# Fitting a nanobody to a bacterial antitoxin

A methionine sits on a helix of this target, its flexible, oily side chain flanked by a lysine and a glutamate. The target is an antitoxin from Rhodobacterales with an Xre/MbcA/ParS-like toxin-binding domain, and the binder is a nanobody of 115 residues.

Target sequence: MDDAERKIDEMTAELRARFENEFGDPAEMLAQPSLQPVLEALDPDYSELQKAAWLVAPCEDLDDEMPLRAVQKGEIDRVVLAAQQTRDITIG

Starting nanobody: QVQLQESGGGLVQPGGSLRLSCAASGSIRSLFAPGWYRQPPGKQREWVATIIARILINYADSVKGRFAISRDNAKNTVYLQMNDLKPEDTAVYYCNAVKNGVFSWGQGTQVTVSS

Every structure and binding effect here is computed, and however plausible, none has been measured. Numbering runs sequentially along each chain, without an antibody scheme. All substitutions are in the nanobody, and each design is compared with the baseline, the best design so far.

## N96D, V98Y and K99R

Does binding survive N96D, V98Y and K99R intact? No, it is predicted to weaken sharply. In CDR3, N96 grazes the target's A4 and I8, V98 grazes I8, and K99 rests against the target's D88. The new design has no reliable pose, so neither its contacts nor a culprit can be identified.

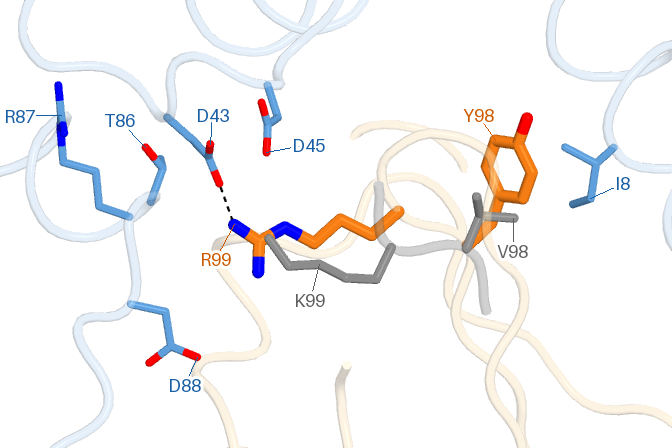
K99R and V98Y near the target's I8, D45 and D88, with old side chains gray, new ones orange and target residues blue. Here and below, any dashes link polar atoms that lie close in one sampled model; only those that persist from model to model count as bonds in the text.

## F32Q and L56K

Do F32Q and L56K cost us anything? Yes, much predicted binding is lost, and the pose becomes uncertain. F32 in CDR1 meets the target's I8 and Q50, while L56 in CDR2 covers its M11, E14, L15 and R18. Polar replacements may suit these partly oily surfaces poorly.

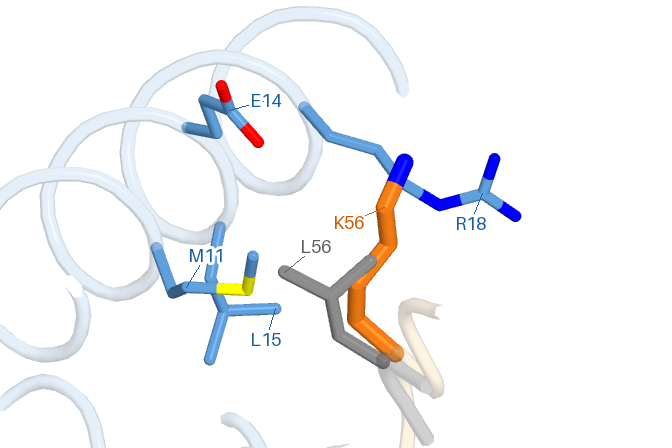
L56K beside the target's M11, E14, L15 and R18.

## N96E

If the baseline acquires N96E, which way does binding move? Far downward, most likely, with no dependable pose. N96 only brushes the target's A4 and I8, but that helix begins with several acidic residues, which might repel a glutamate.

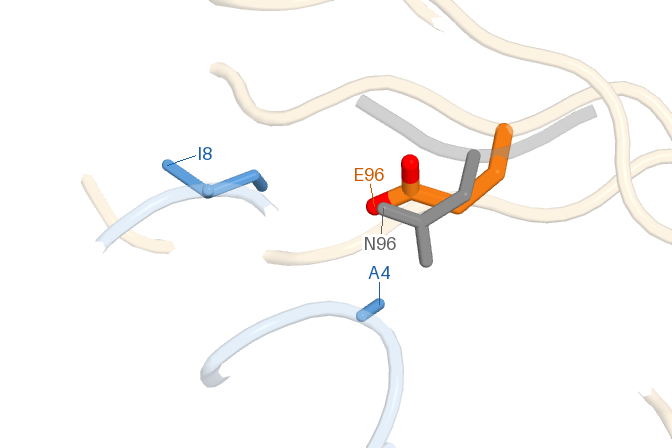
N96E with the target's A4 and I8.

## R29F

Does binding survive R29F intact? No, the prediction weakens. R29 in CDR1 forms a salt bridge with the target's D61, contacts Q85 and makes a backbone hydrogen bond with Y46. The variant cannot be placed confidently, but phenylalanine has no charge to offer D61, a plausible reason for the loss.

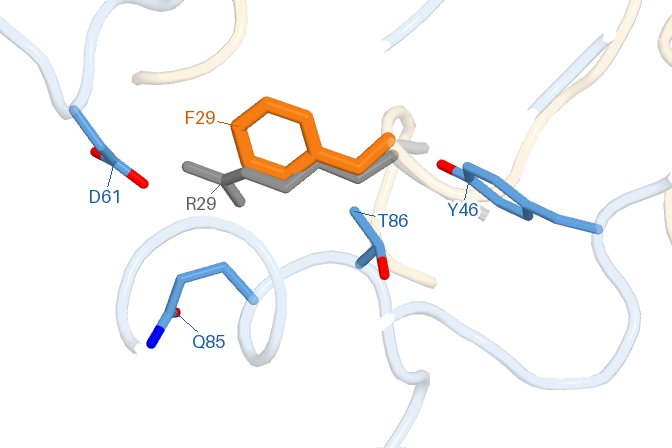
R29F among the target's Y46, D61, Q85 and T86.

## N96S

Does N96S cost us anything? Yes, predicted binding falls, though less than with glutamate, and the pose is again doubtful. Serine is neutral, so charge cannot be the whole story. Given its faint contact with the target's A4 and I8, N96 may matter by supporting the base of CDR3.

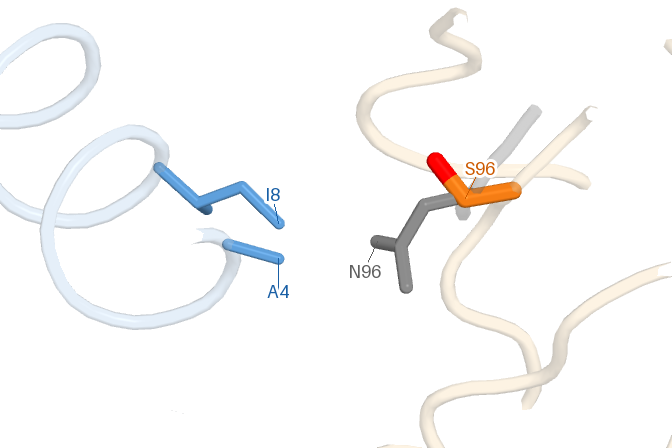
N96S near the target's A4 and I8.

## R29F and I55V

If the baseline acquires R29F and I55V, where does binding go? Downward, most likely, without a trustworthy pose. Besides removing the charge facing the target's D61, this shortens a CDR2 side chain lying against its L15 and A57. R29F alone gives a similar result, so valine shows no sign of rescuing it.

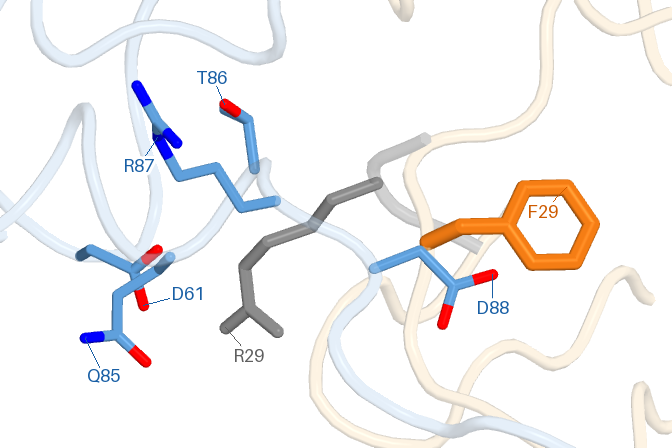
R29F near the target's D61, Q85 and T86, with the variant laid onto the earlier design's pose.

## R29S, L31Y and A33L

Does binding survive R29S, L31Y and A33L intact? No, it drops steeply in the prediction. CDR1 gives up its arginine and grows at L31, which skims the target's Q50, and at A33, which sits against its I8. Lost charge or crowding could be responsible, but no convincing pose emerges.

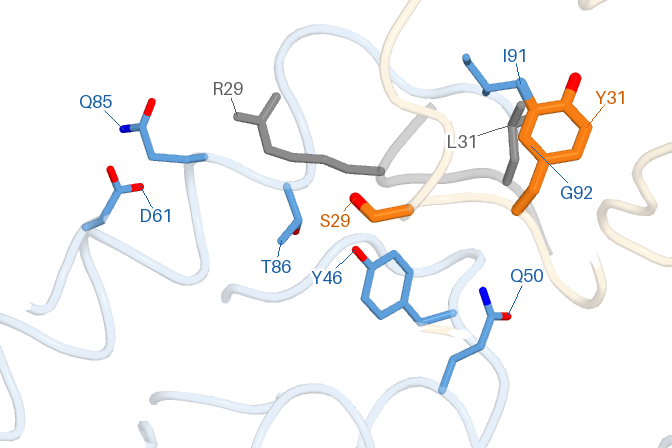
R29S and L31Y with the target's Y46, Q50, D61 and Q85.

## N58E and N100G

Do N58E and N100G cost us anything? No, they bring a large predicted gain. In CDR2, N58 hydrogen-bonds to the target's E14. E58 instead forms a salt bridge with the target's K7 and keeps the contact with M11, although its charge lies close to that of E14. In CDR3, glycine largely withdraws from the target's D45, which N100 leans on. The new salt bridge or a freer loop could explain the gain. Both substitutions enter the baseline.

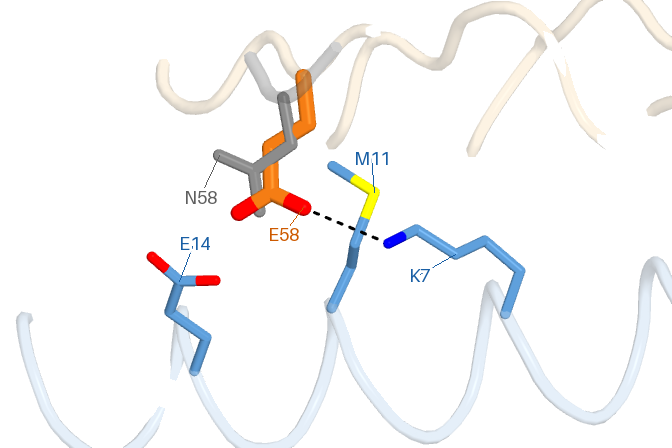
N58E beside the target's K7, M11 and E14.

## F32L, I52L and G101K

If the baseline acquires F32L, I52L and G101K, which way does binding move? Upward, most likely. In CDR2, I52 touches the target's M11, whereas L52 also reaches T12 and L15, suggesting that leucine's shape fits this helix face better. L32 keeps the target's Q50 but lets go of I8, and CDR3 position 101 has no steady contact before or after. The credit cannot be divided, and all three are carried forward.

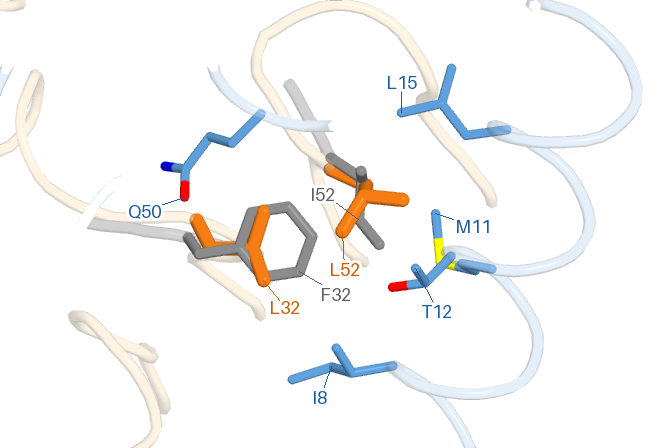
I52L and F32L against the target's I8, M11, T12, L15 and Q50.

## V102T

Does binding survive V102T intact? Yes, the prediction is essentially unchanged. Neither residue at this CDR3 position makes lasting contact with the target, which probably explains the tolerance. The baseline keeps valine.

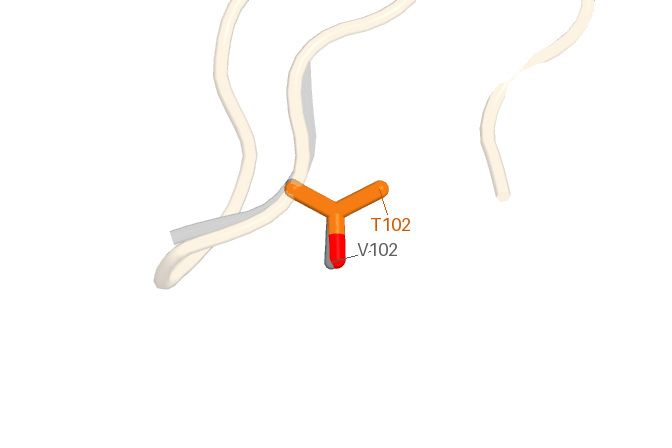
V102T, with no target residue close enough to be drawn.

## A53L and G100T

Do A53L and G100T cost us anything? Yes, a great deal of predicted binding. The nanobody's A53, in CDR2, only grazes the target's L15 and A53, while leucine presses against both and against Q50. T100 settles against the target's D45, and the nanobody's K99 loses its salt bridge to that residue. The extra bulk may displace better interactions.

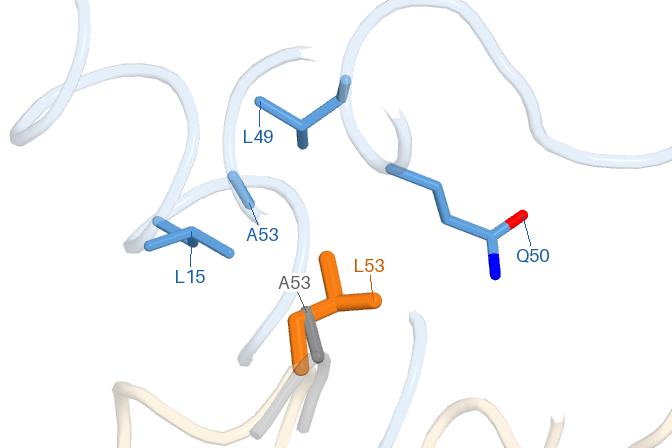
A53L among the target's L15, L49, Q50 and A53.

## L52Y, R54E and G100A

If the baseline acquires L52Y, R54E and G100A, where does binding go? Probably nowhere. Y52 keeps leucine's contacts and adds a hydrogen bond to the target's T12, and A100 moves against its D45. In CDR2, R54 lies on the target's W54 and hydrogen-bonds to the backbone of A57 and P58, whereas E54 merely skims Y46 and W54. Gains and losses may cancel, and the baseline stays.

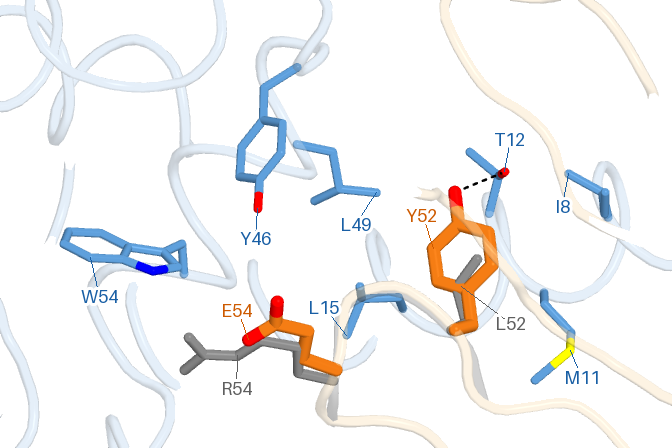
L52Y and R54E with the target's M11, T12, L15, Y46 and W54.

## S27R, R29Y and R54S

Does binding survive S27R, R29Y and R54S intact? No, it is predicted to be far weaker. In CDR1, R27 loses serine's backbone hydrogen bond with the target's D88, and Y29 trades arginine's links to Y46, D61 and Q85 for a faint touch on T86. S54 has no steady contact at all. Both loops appear to lose their footing.

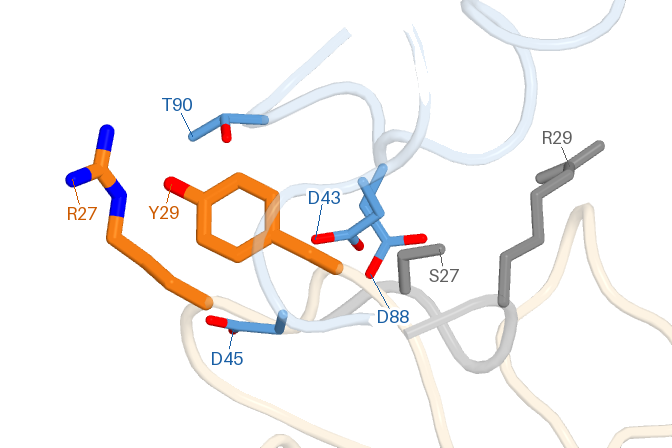
R29Y and S27R near the target's D43, D45, D88 and T90, with the old binder laid onto the new pose.

## L32R and F103V

Do L32R and F103V cost us anything? Yes, predicted binding declines. R32 still meets the target's Q50. In CDR3, F103 covers the target's A4, E5 and I8, but valine only brushes the first two. Losing the broad ring is a likely cause, though arginine may contribute.

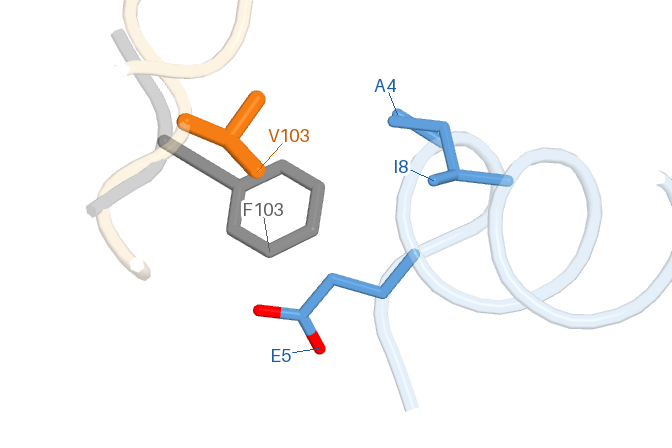
F103V beside the target's A4, E5 and I8.

## I55Y, L56Y and G100K

If the baseline acquires I55Y, L56Y and G100K, which way does binding move? Steeply downward, most likely. Y55 loses isoleucine's contact with the target's L15, while Y56 keeps leucine's partners and adds R18. K100 lodges against the target's D45, and the nanobody's K99 trades salt bridges with D43 and D45 for one with D88. Either the lost oily contact or the rearranged charges might be to blame.

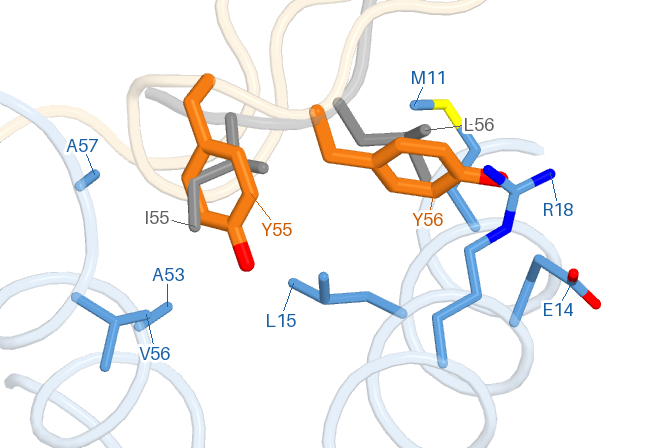
L56Y and I55Y with the target's M11, E14, L15, R18, A53 and A57.

## S27A, L31A and L56Y

Does binding survive S27A, L31A and L56Y intact? No, the predicted loss is large. A27 touches the target's D88 without the earlier hydrogen bond, and A31, like leucine, only skims Q50. Y56 shifts from the target's M11 and E14 toward R18, keeping L15. The nanobody's R29, R45 and R54 each lose a polar link too, hinting at a wider slip. The baseline stands.

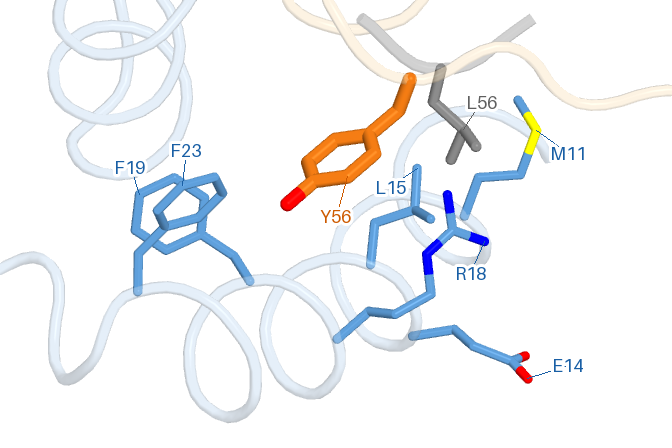
L56Y near the target's M11, E14, L15, R18 and F19.

## P34V

Does P34V cost us anything? No, predicted binding improves. Neither residue at this CDR1 position holds the target, but the neighbors change. The nanobody's S30 gains a backbone-to-backbone hydrogen bond with the target's T86, and L31 gains a backbone hydrogen bond with Q50. L52 now reaches the target's I8 as A33 leaves it. Removing proline's rigid ring may let the loop settle better. V34 joins the baseline.

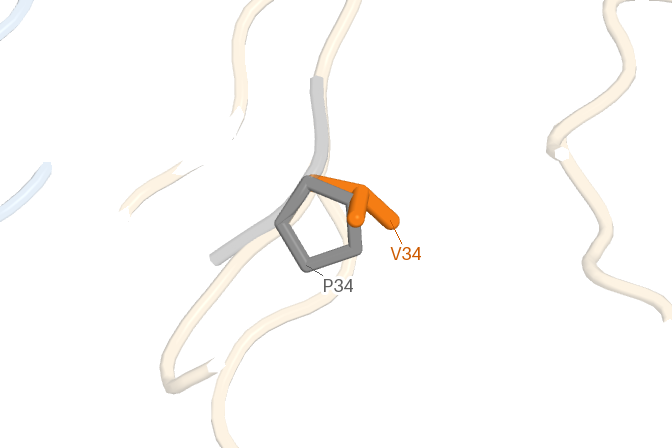
P34V, with no target residue near enough to be shown.

## L56Y and V98T

If the baseline acquires L56Y and V98T, where does binding go? It most likely stays flat. Y56 retains the target's M11, E14 and L15 and adds R18, while T98 loosens valine's contact with I8. Tyrosine can evidently be accommodated here, so the earlier losses cannot simply be pinned on it. Neither substitution is kept.

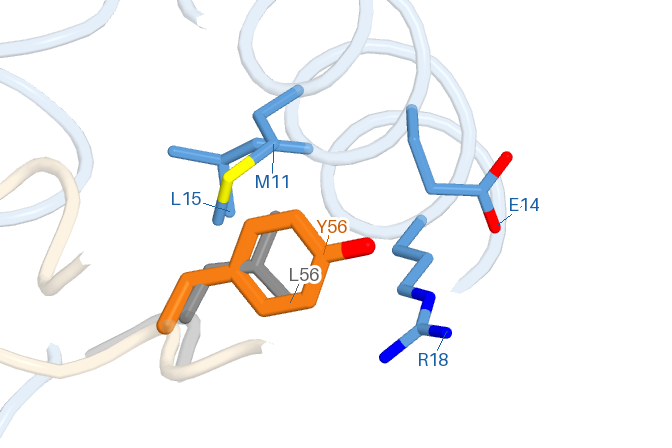
L56Y against the target's M11, E14, L15 and R18.

## S30I, T50S and E58D

Does binding survive S30I, T50S and E58D intact? No, it is expected to weaken greatly. I30 still touches the target's T86 but loses the backbone hydrogen bond and the contact with D88, and the nanobody's L31 loses its bond to Q50. In CDR2, the shorter S50 and D58 both still meet the target's M11. The contacts point toward a disturbed CDR1, without isolating the cause.

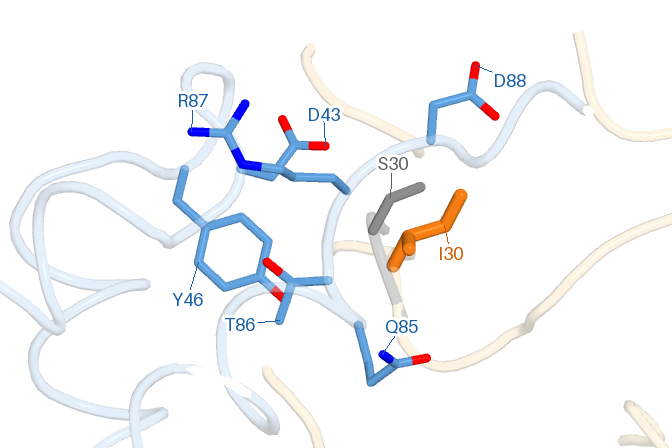
S30I among the target's Y46, Q85, T86 and D88.

## What this target wants

The best design is the baseline carrying F32L, P34V, I52L, N58E, N100G and G101K. It has a confidently modelled interface and is predicted to bind far better than the start.

Final nanobody: QVQLQESGGGLVQPGGSLRLSCAASGSIRSLLAVGWYRQPPGKQREWVATILARILIEYADSVKGRFAISRDNAKNTVYLQMNDLKPEDTAVYYCNAVKGKVFSWGQGTQVTVSS

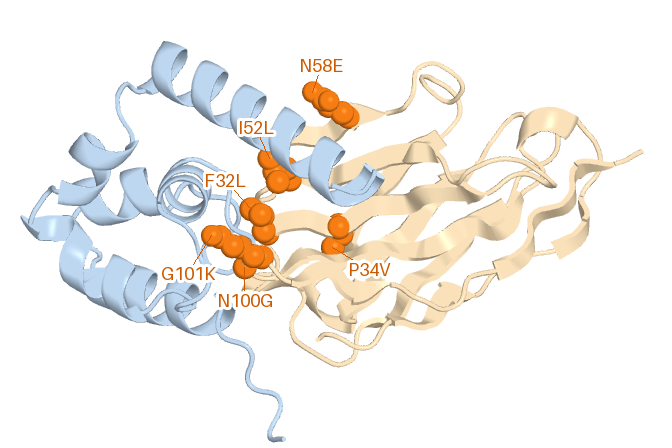
The final complex, target pale blue and binder pale orange, with side chains that differ from the start as orange spheres.

The predictions favor nonpolar cover for the target's helical stripe of I8, M11 and L15. The nanobody supplies it with L52, I55 and L56, helped by T50 and V98, while the ring of F103 spans the target's A4, E5 and I8. Tyrosine at 52 or 56 is tolerated in some combinations.

Around that core, they favor positive side chains facing acids: the nanobody's R29 at the target's D61, K99 at D43 and D45, and framework R45 at D3. The nanobody's R54 adds backbone hydrogen bonds, though one design replaces it at no net cost. Glutamate at 58 with glycine at 100 gives the largest predicted gain, but the salt bridge to the target's K7 is absent from the final model and may not be the reason.

Loop shape appears to count as well, favoring valine over proline at 34 and the small S30 beside the target's T86. The predictions argue against replacing the nanobody's R29 or N96 and, less certainly because other substitutions come along, against shrinking F103, putting lysine at 56, or adding bulk at 53 or 55 or much beyond alanine at 100.